# Mutating a minibinder against deoxyribose-phosphate aldolase

The target, a bacterial deoxyribose-phosphate aldolase: MELNKYIEHTLLKQDATREDLEKLLKEACEYSFLGVCVNPCNVKLAKQFLKETGYNEVKVVTVVGFPLGQTTTENKVLETVDAIKNGADEIDMVINAGRLKDKDYNYIVDEISKIKAFCQGRNLKVILETDLLTKEEIKKACELCIQGGADFVKTSTGFVKNGVGAKEEDVKLMYETVKDAGLKVKASGGIRDKETAIKMIEAGASRLGTSSGAKICS

The starting minibinder, 67 residues long: MTDDEFDDLRSEALREFALEVFKDSAEDEIADNPGMSEEEQAELFRESMRRFHKAFDLLQADLERRR

In silico complex, binder last:
Amino acid sequence: MELNKYIEHTLLKQDATREDLEKLLKEACEYSFLGVCVNPCNVKLAKQFLKETGYNEVKVVTVVGFPLGQTTTENKVLETVDAIKNGADEIDMVINAGRLKDKDYNYIVDEISKIKAFCQGRNLKVILETDLLTKEEIKKACELCIQGGADFVKTSTGFVKNGVGAKEEDVKLMYETVKDAGLKVKASGGIRDKETAIKMIEAGASRLGTSSGAKICS
Amino acid sequence: MTDDEFDDLRSEALREFALEVFKDSAEDEIADNPGMSEEEQAELFRESMRRFHKAFDLLQADLERRR
Repeated sequence: MELNKYIEHTLLKQDATREDLEKLLKEACEYSFLGVCVNPCNVKLAKQFLKETGYNEVKVVTVVGFPLGQTTTENKVLETVDAIKNGADEIDMVINAGRLKDKDYNYIVDEISKIKAFCQGRNLKVILETDLLTKEEIKKACELCIQGGADFVKTSTGFVKNGVGAKEEDVKLMYETVKDAGLKVKASGGIRDKETAIKMIEAGASRLGTSSGAKICS
Repeated sequence: MTDDEFDDLRSEALREFALEVFKDSAEDEIADNPGMSEEEQAELFRESMRRFHKAFDLLQADLERRR
């Protein structure tokens, strides 16, 4: 199993510096990771770095409405359009967990479909924030992502206080819910070693969001 | 300016920005594929514009209902 092909090497911390970003990008090239996941303000620099170093196949992924998911649909669309302009290859949006708990399912489907429409065929992943949800809510959110036209369901932002991030049982539930519709799963949050990475892949994850990609693949 | 006039201004600004991004994306795809014929280029632009109009109609229909 070539773990590097599953990894979106991630730098989303609030105080990330230029030096941190350059280290991330050098590691992505060294290990030939599938992609990097960076904050929107770093998309252009990341894309330029990968072009100049000849690693164009490494995807640049960014986040929208991150981490809270509690901004307007129109502003999530603007973030999506701006990210694409700056070179983003894939978009990870955050679901509005509050509206999900309100059972305002039309809001959730409408938001996903609007954002997807502006992706121009690029993959859209929807972060559910599984640490905030019951198993019933996770399954429902996955069903809504299918209806909205998402390409992936993703577990976690990594920003929930005292959250655990990805759990095998959640990844399995998400995969079993979406696989027949052709959606895939990204596991993220708390994936710090090779054993955990393999467990998430065996549970059904096709992508791993982790800041520990070099450790996992060393 | 009235609330409706501000909403119109915001919607048009987003429209203009998004339109230019769709065009730019199409131009980038053409540049990345230098063997593309003039007819293939024209079809790619038409498809890009169809995608843009469908996407913006989806967003705009909801905004107009709020007025």

The target site is largely helical. Nonpolar V77, L78, V81, A117 and F118 lie among charged E74, D82, K85, D110 and K114, with polar S113 nearby and Q120 on a loop. The binder meets this surface with two helices.

Every structure and outcome here is computed, and none has been measured. Each round mutates the baseline, the best binder design so far.

## Round 1: L14I/V21L

On binder helix 1, L14 rests against target L78, and V21 against target V81 and K85. Predicted binding is weaker, and the variant has no reliable pose. Both mutations preserve hydrophobicity, so shape may matter at one or both positions.

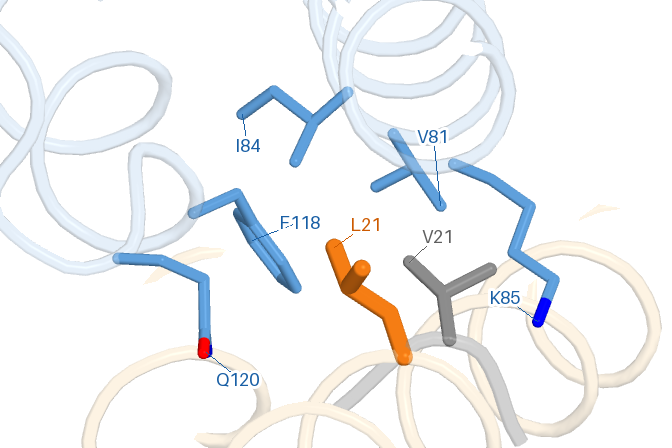
V21L is shown with target V81, I84, K85, F118 and Q120, with the old side chain gray, the new one orange and target residues blue. Throughout, dashed lines are the polar contacts of just the one model drawn; some don't hold up in repeat predictions, and the text doesn't count them.

## Round 2: F17V

The ring of F17, on helix 1, spans target L78, V81 and D82. With valine, the modelled interaction gets much weaker. The new contacts are uncertain, but such a small side chain probably cannot cover the same surface.

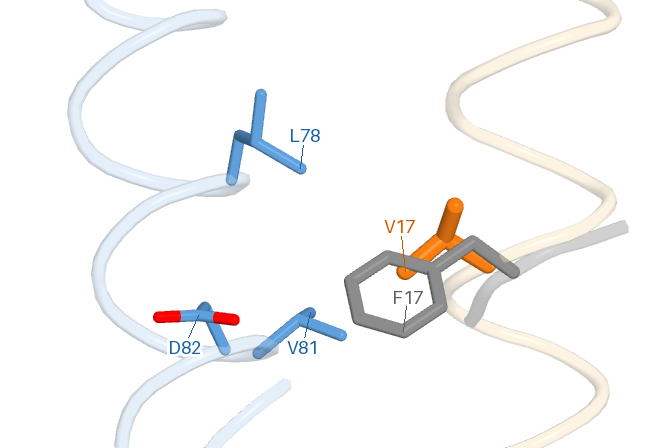
F17V is shown beside target L78, V81 and D82.

## Round 3: A55V

On binder helix 2, A55 sits against target A117 and F118. The variant underperforms badly in silico and cannot be placed with confidence. A space that suits alanine's methyl group may be too tight for branched valine.

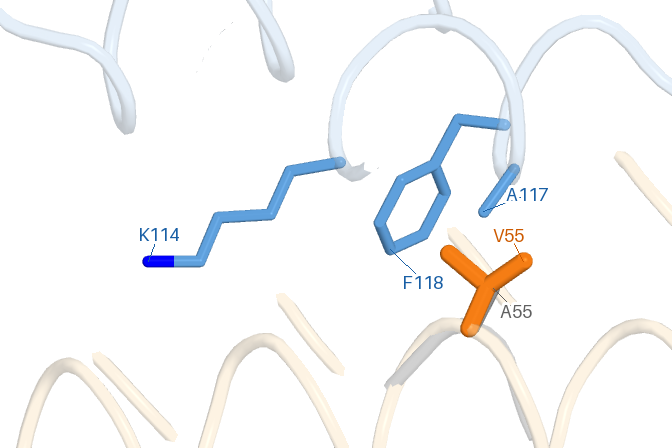
A55V is laid onto the earlier design's pose, near target K114, A117 and F118.

## Round 4: L58V

L58 on helix 2 lies along target S113 and K114. This variant is expected to be a far weaker binder, and its pose is unresolved. Valine has less reach than leucine and favors helices less, either of which could contribute.

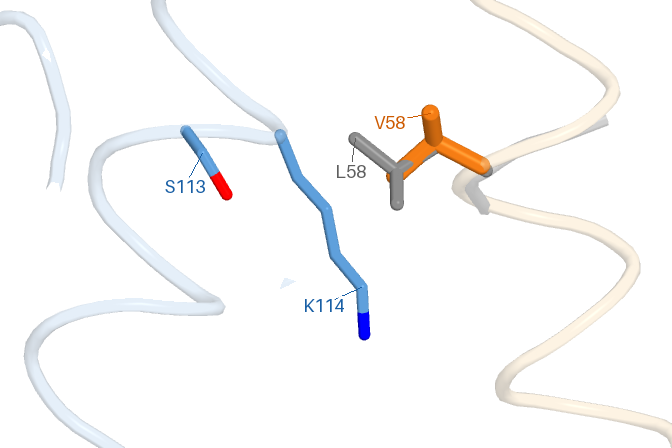
L58V appears with target S113 and K114.

## Round 5: F17Y/L63E

Binder F17 covers target L78, V81 and D82, while L63 on helix 2 touches target E74. Predicted binding is essentially unchanged, so the starting design remains the baseline.

Y17 keeps the ring's contacts, reaches target K85 and hydrogen-bonds to D82. Binder L59 also picks up target V77. However, E63 puts a negative charge near target E74, and binder D62 now lies near the similarly charged target D110. Repulsion may offset the added contacts.

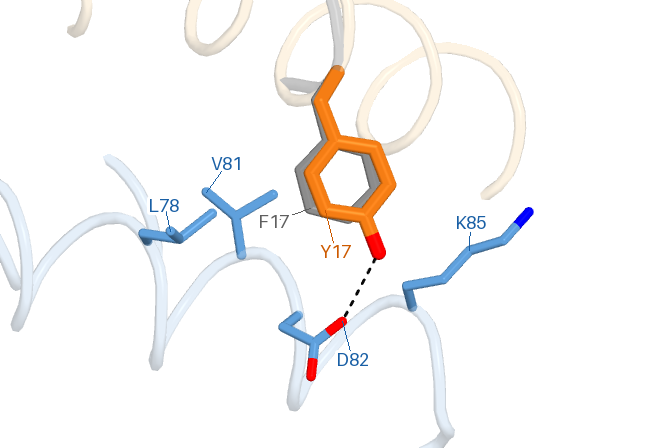
F17Y is drawn with target L78, V81, D82 and K85.

## Round 6: V21L/A55L/R66E

Binder V21 contacts target V81 and K85, A55 contacts target A117 and F118, and R66 on helix 2 forms a salt bridge with target E74. The variant is predicted to bind much more weakly, with no dependable pose. Crowding at position 55 would agree with round 3, although the charge reversal or V21L could also be responsible.

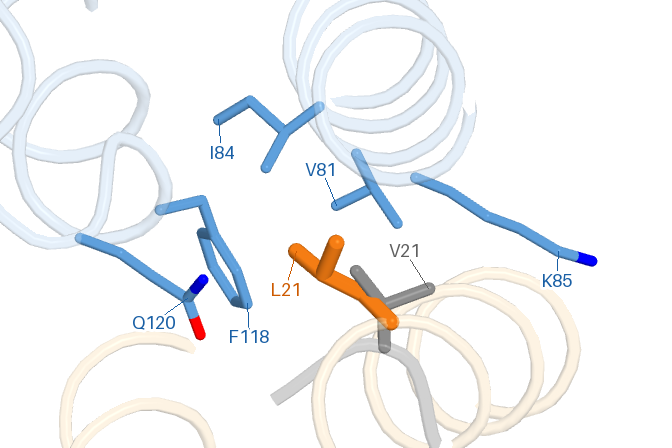
V21L is shown among target V81, I84, K85, F118 and Q120.

## Round 7: L14M

Binder L14 touches target L78. Methionine makes the modelled interaction weaker and leaves the placement uncertain. Because this mutation comes alone, it suggests that leucine's branched shape suits the spot better than a flexible chain of similar size.

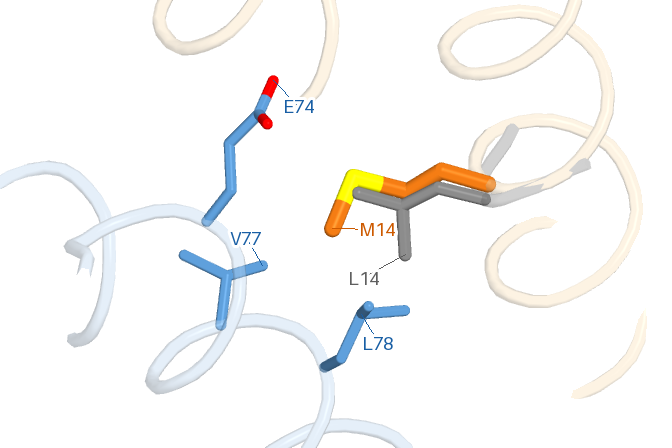
L14M appears beside target E74, V77 and L78.

## Round 8: V21E/L58W

Binder V21 meets target V81 and K85, and L58 meets target S113 and K114. Predicted binding is far weaker, and no trustworthy arrangement emerges. Glutamate could in principle pair with K85, but charge beside nonpolar V81 may be costly, as may tryptophan's bulk.

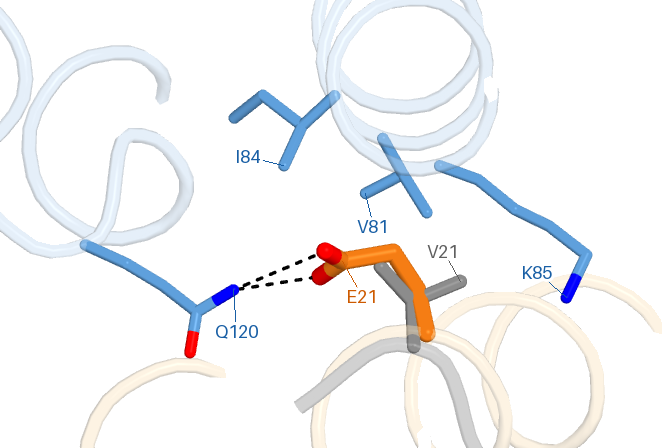
V21E is drawn with target V81, I84, K85 and Q120.

## Round 9: L14Y/F17Y/A18I

Along helix 1, L14 touches target L78, F17 covers target L78, V81 and D82, and A18 nestles against target V81 and F118. The combination underperforms in silico, without a clear pose. Since F17Y is tolerated in round 5, the enlargements at positions 14 and 18 are the likelier causes.

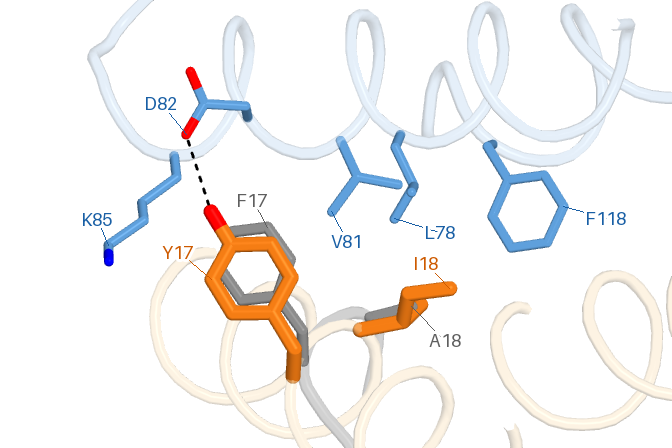
F17Y and A18I are shown with target L78, V81, D82, K85 and F118.

## Round 10: F22R/L58F

F22 on helix 1 leans on target F118 and Q120, and binder L58 on target S113 and K114. The modelled interaction gets far weaker, leaving the starting design as the baseline. The new contacts cannot be established, but arginine gives up an aromatic partner for F118, and a rigid ring at position 58 may fit poorly.

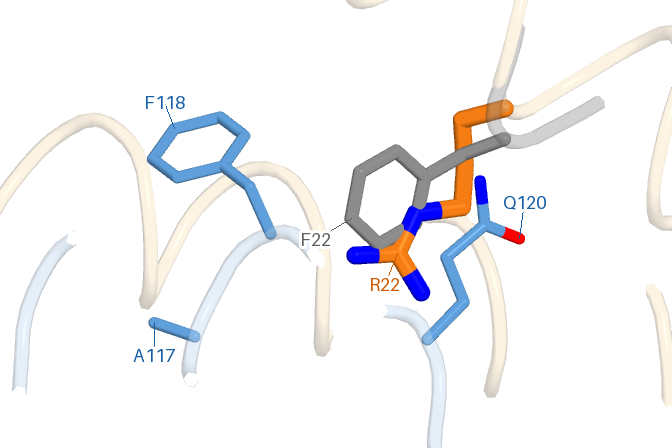
F22R appears with target A117, F118 and Q120.

## Round 11: D24K/R65K

D24 on helix 1 forms a salt bridge with target K85, while R65 on helix 2 has no persistent target contact. The variant is predicted to bind more tightly and becomes the baseline.

K24 only grazes K85, and K65 makes no lasting contact. The contacts do not explain this gain, which comes despite the loss of a salt bridge.

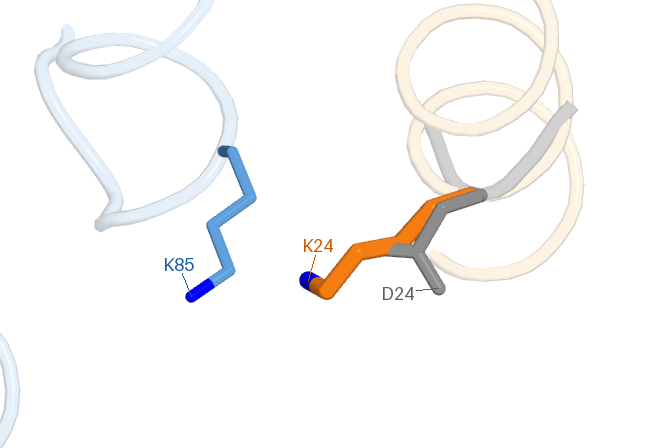
D24K is shown next to target K85.

## Round 12: S11R/K24E/F56M

S11 on helix 1 has no regular target partner. Binder K24 grazes target K85, and F56 on helix 2 just reaches target F118. This variant outperforms the baseline in silico, and all three mutations carry forward.

E24 lies against K85 and restores the salt bridge, M56 settles onto F118, and R11 brushes target E74. Glutamate's length and methionine's flexibility may allow a closer fit, but their effects cannot be separated from each other or from S11R.

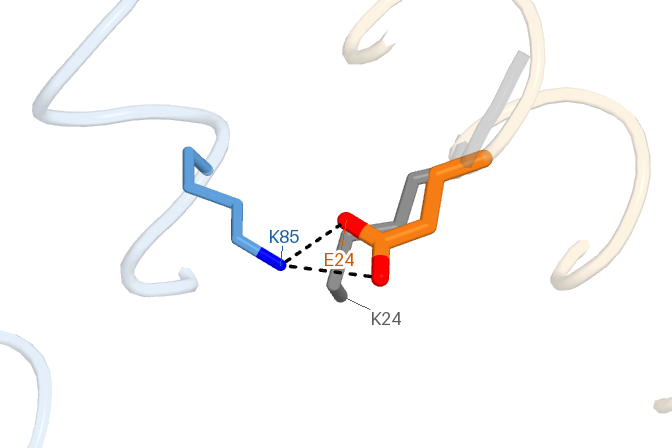
K24E is drawn beside target K85.

## Round 13: R51Q/L58R

On helix 2, R51 hydrogen-bonds to the backbone of target Q120, and L58 contacts target S113 and K114. A much weaker binder is expected.

Q51 loses the backbone bond. R58 keeps both neighbors and adds a hydrogen bond to S113, but it is a positive residue beside positive K114. Either mutation could be costly, and the result fits the poor showing of other replacements for L58.

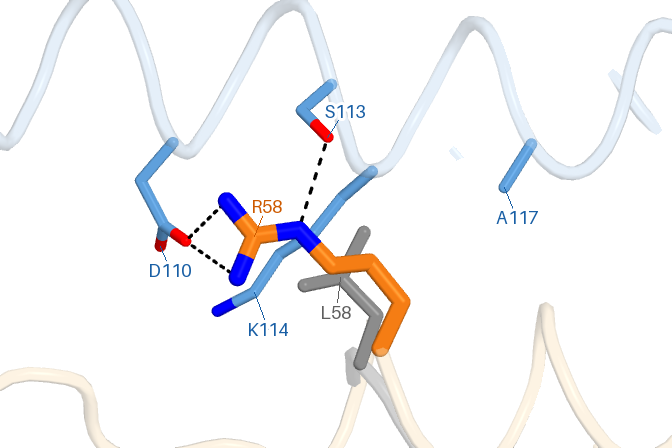
L58R is shown with target D110, S113, K114 and A117.

## Round 14: R11H/F22H/K65Y

Binder R11 brushes target E74, F22 rests on target F118 and Q120, and K65 has no consistent partner. Predicted binding is much weaker.

Neither H11 nor Y65 holds a target contact, and H22 keeps Q120 but loses F118. Binder A18 loses target V81, while L59 gains target K114. Reduced nonpolar packing around position 22 is a plausible cause, consistent with round 10, though neither round isolates it.

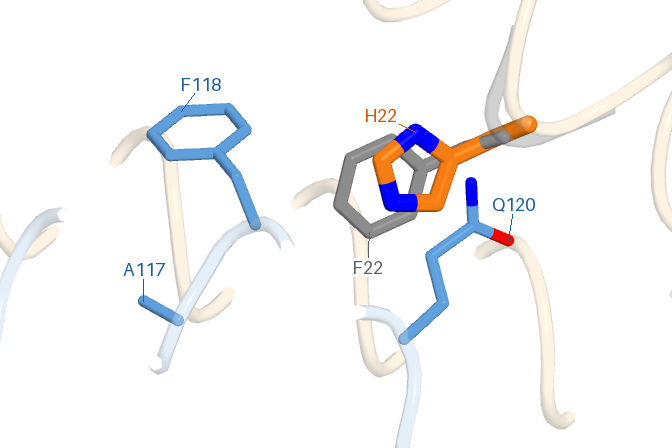
F22H appears beside target A117, F118 and Q120.

## Round 15: A18L/L59K

Binder A18 sits against target V81 and F118, and L59 on helix 2 also touches F118. In silico, the pair underperforms by a wide margin and yields no reliable pose. Leucine may overfill alanine's space, and lysine may bring charge into a nonpolar patch.

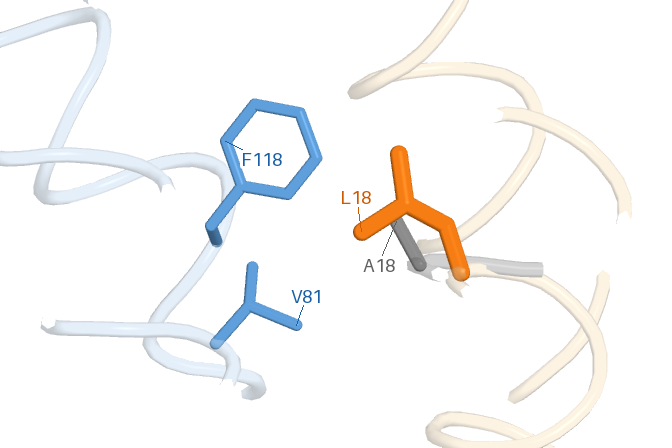
A18L is drawn with target V81 and F118.

## Round 16: R11N/E24D

Binder R11 lightly touches target E74, while E24 both packs against target K85 and pairs with its charge. The variant is predicted to bind far more weakly.

The shorter D24 retains the salt bridge without the packing, and N11 has no stable contact. Target E74 loses its bridge to binder R10 and gains one to binder R66. Either the lost packing or this rearrangement could account for the decline.

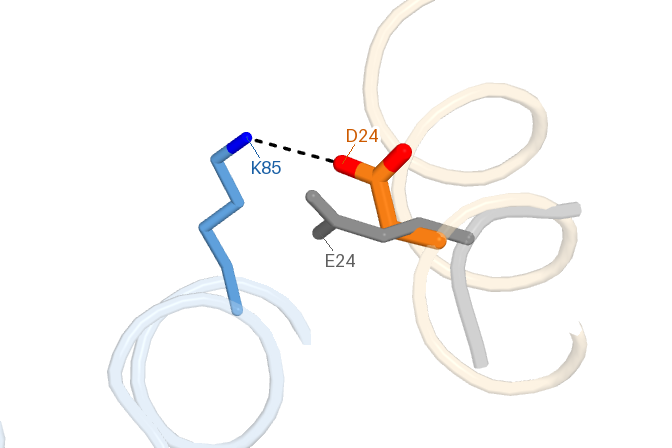
E24D is shown beside target K85.

## Round 17: Q60D

Q60 on helix 2 makes no sustained contact with the target. The modelled interaction gets stronger, and the mutation joins the baseline.

D60 has no lasting contact either, but neighboring L59 now reaches target V77 and K114. The effect is probably indirect, perhaps a small shift in how the helix sits.

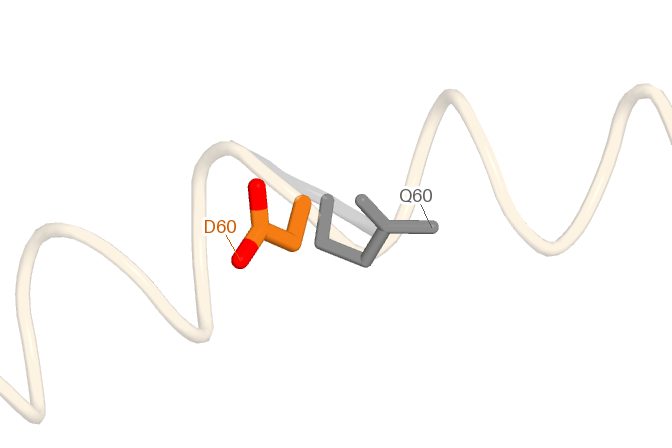
Q60D is shown with no target residue close enough to be drawn.

## The resulting design

The best design comes from round 17 and carries S11R/D24E/F56M/Q60D/R65K. It is predicted to bind far more tightly than the starting design, and its interface is modelled with confidence.

Its sequence: MTDDEFDDLRREALREFALEVFKESAEDEIADNPGMSEEEQAELFRESMRRFHKAMDLLDADLEKRR

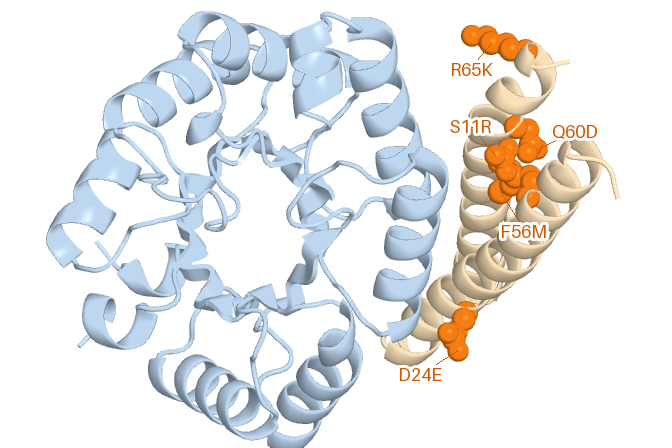
The final complex is shown with the target pale blue, the binder pale orange and the side chains that differ from the start as orange spheres.

## What this target wants from a binder

The predictions favor a closely fitted nonpolar core. On binder helix 1, that means leucine at 14 against target L78, an aromatic ring at 17 across target L78 and V81, valine at 21 against V81, and phenylalanine at 22 against target F118. On helix 2, it means leucine at 58 along target S113 and K114, and leucine at 59 against target V77, K114 and F118, with methionine at 56 also meeting F118. Alanine is favored at binder positions 18 and 55, where space appears tight. The evidence is clearest for positions 14, 17, 55 and 58, each mutated alone.

Around the core, the favored design pairs R10 and R11 with target E74, E24 with target K85, and D62 with target K114. Binder S25 and R51 hydrogen-bond to target Q120.

The predictions argue against enlarging the alanines, shrinking F17, reshaping L14 or L58, and placing charge in the core. An added hydrogen bond does not ensure stronger predicted binding, while a position outside the interface, such as 60, can still matter.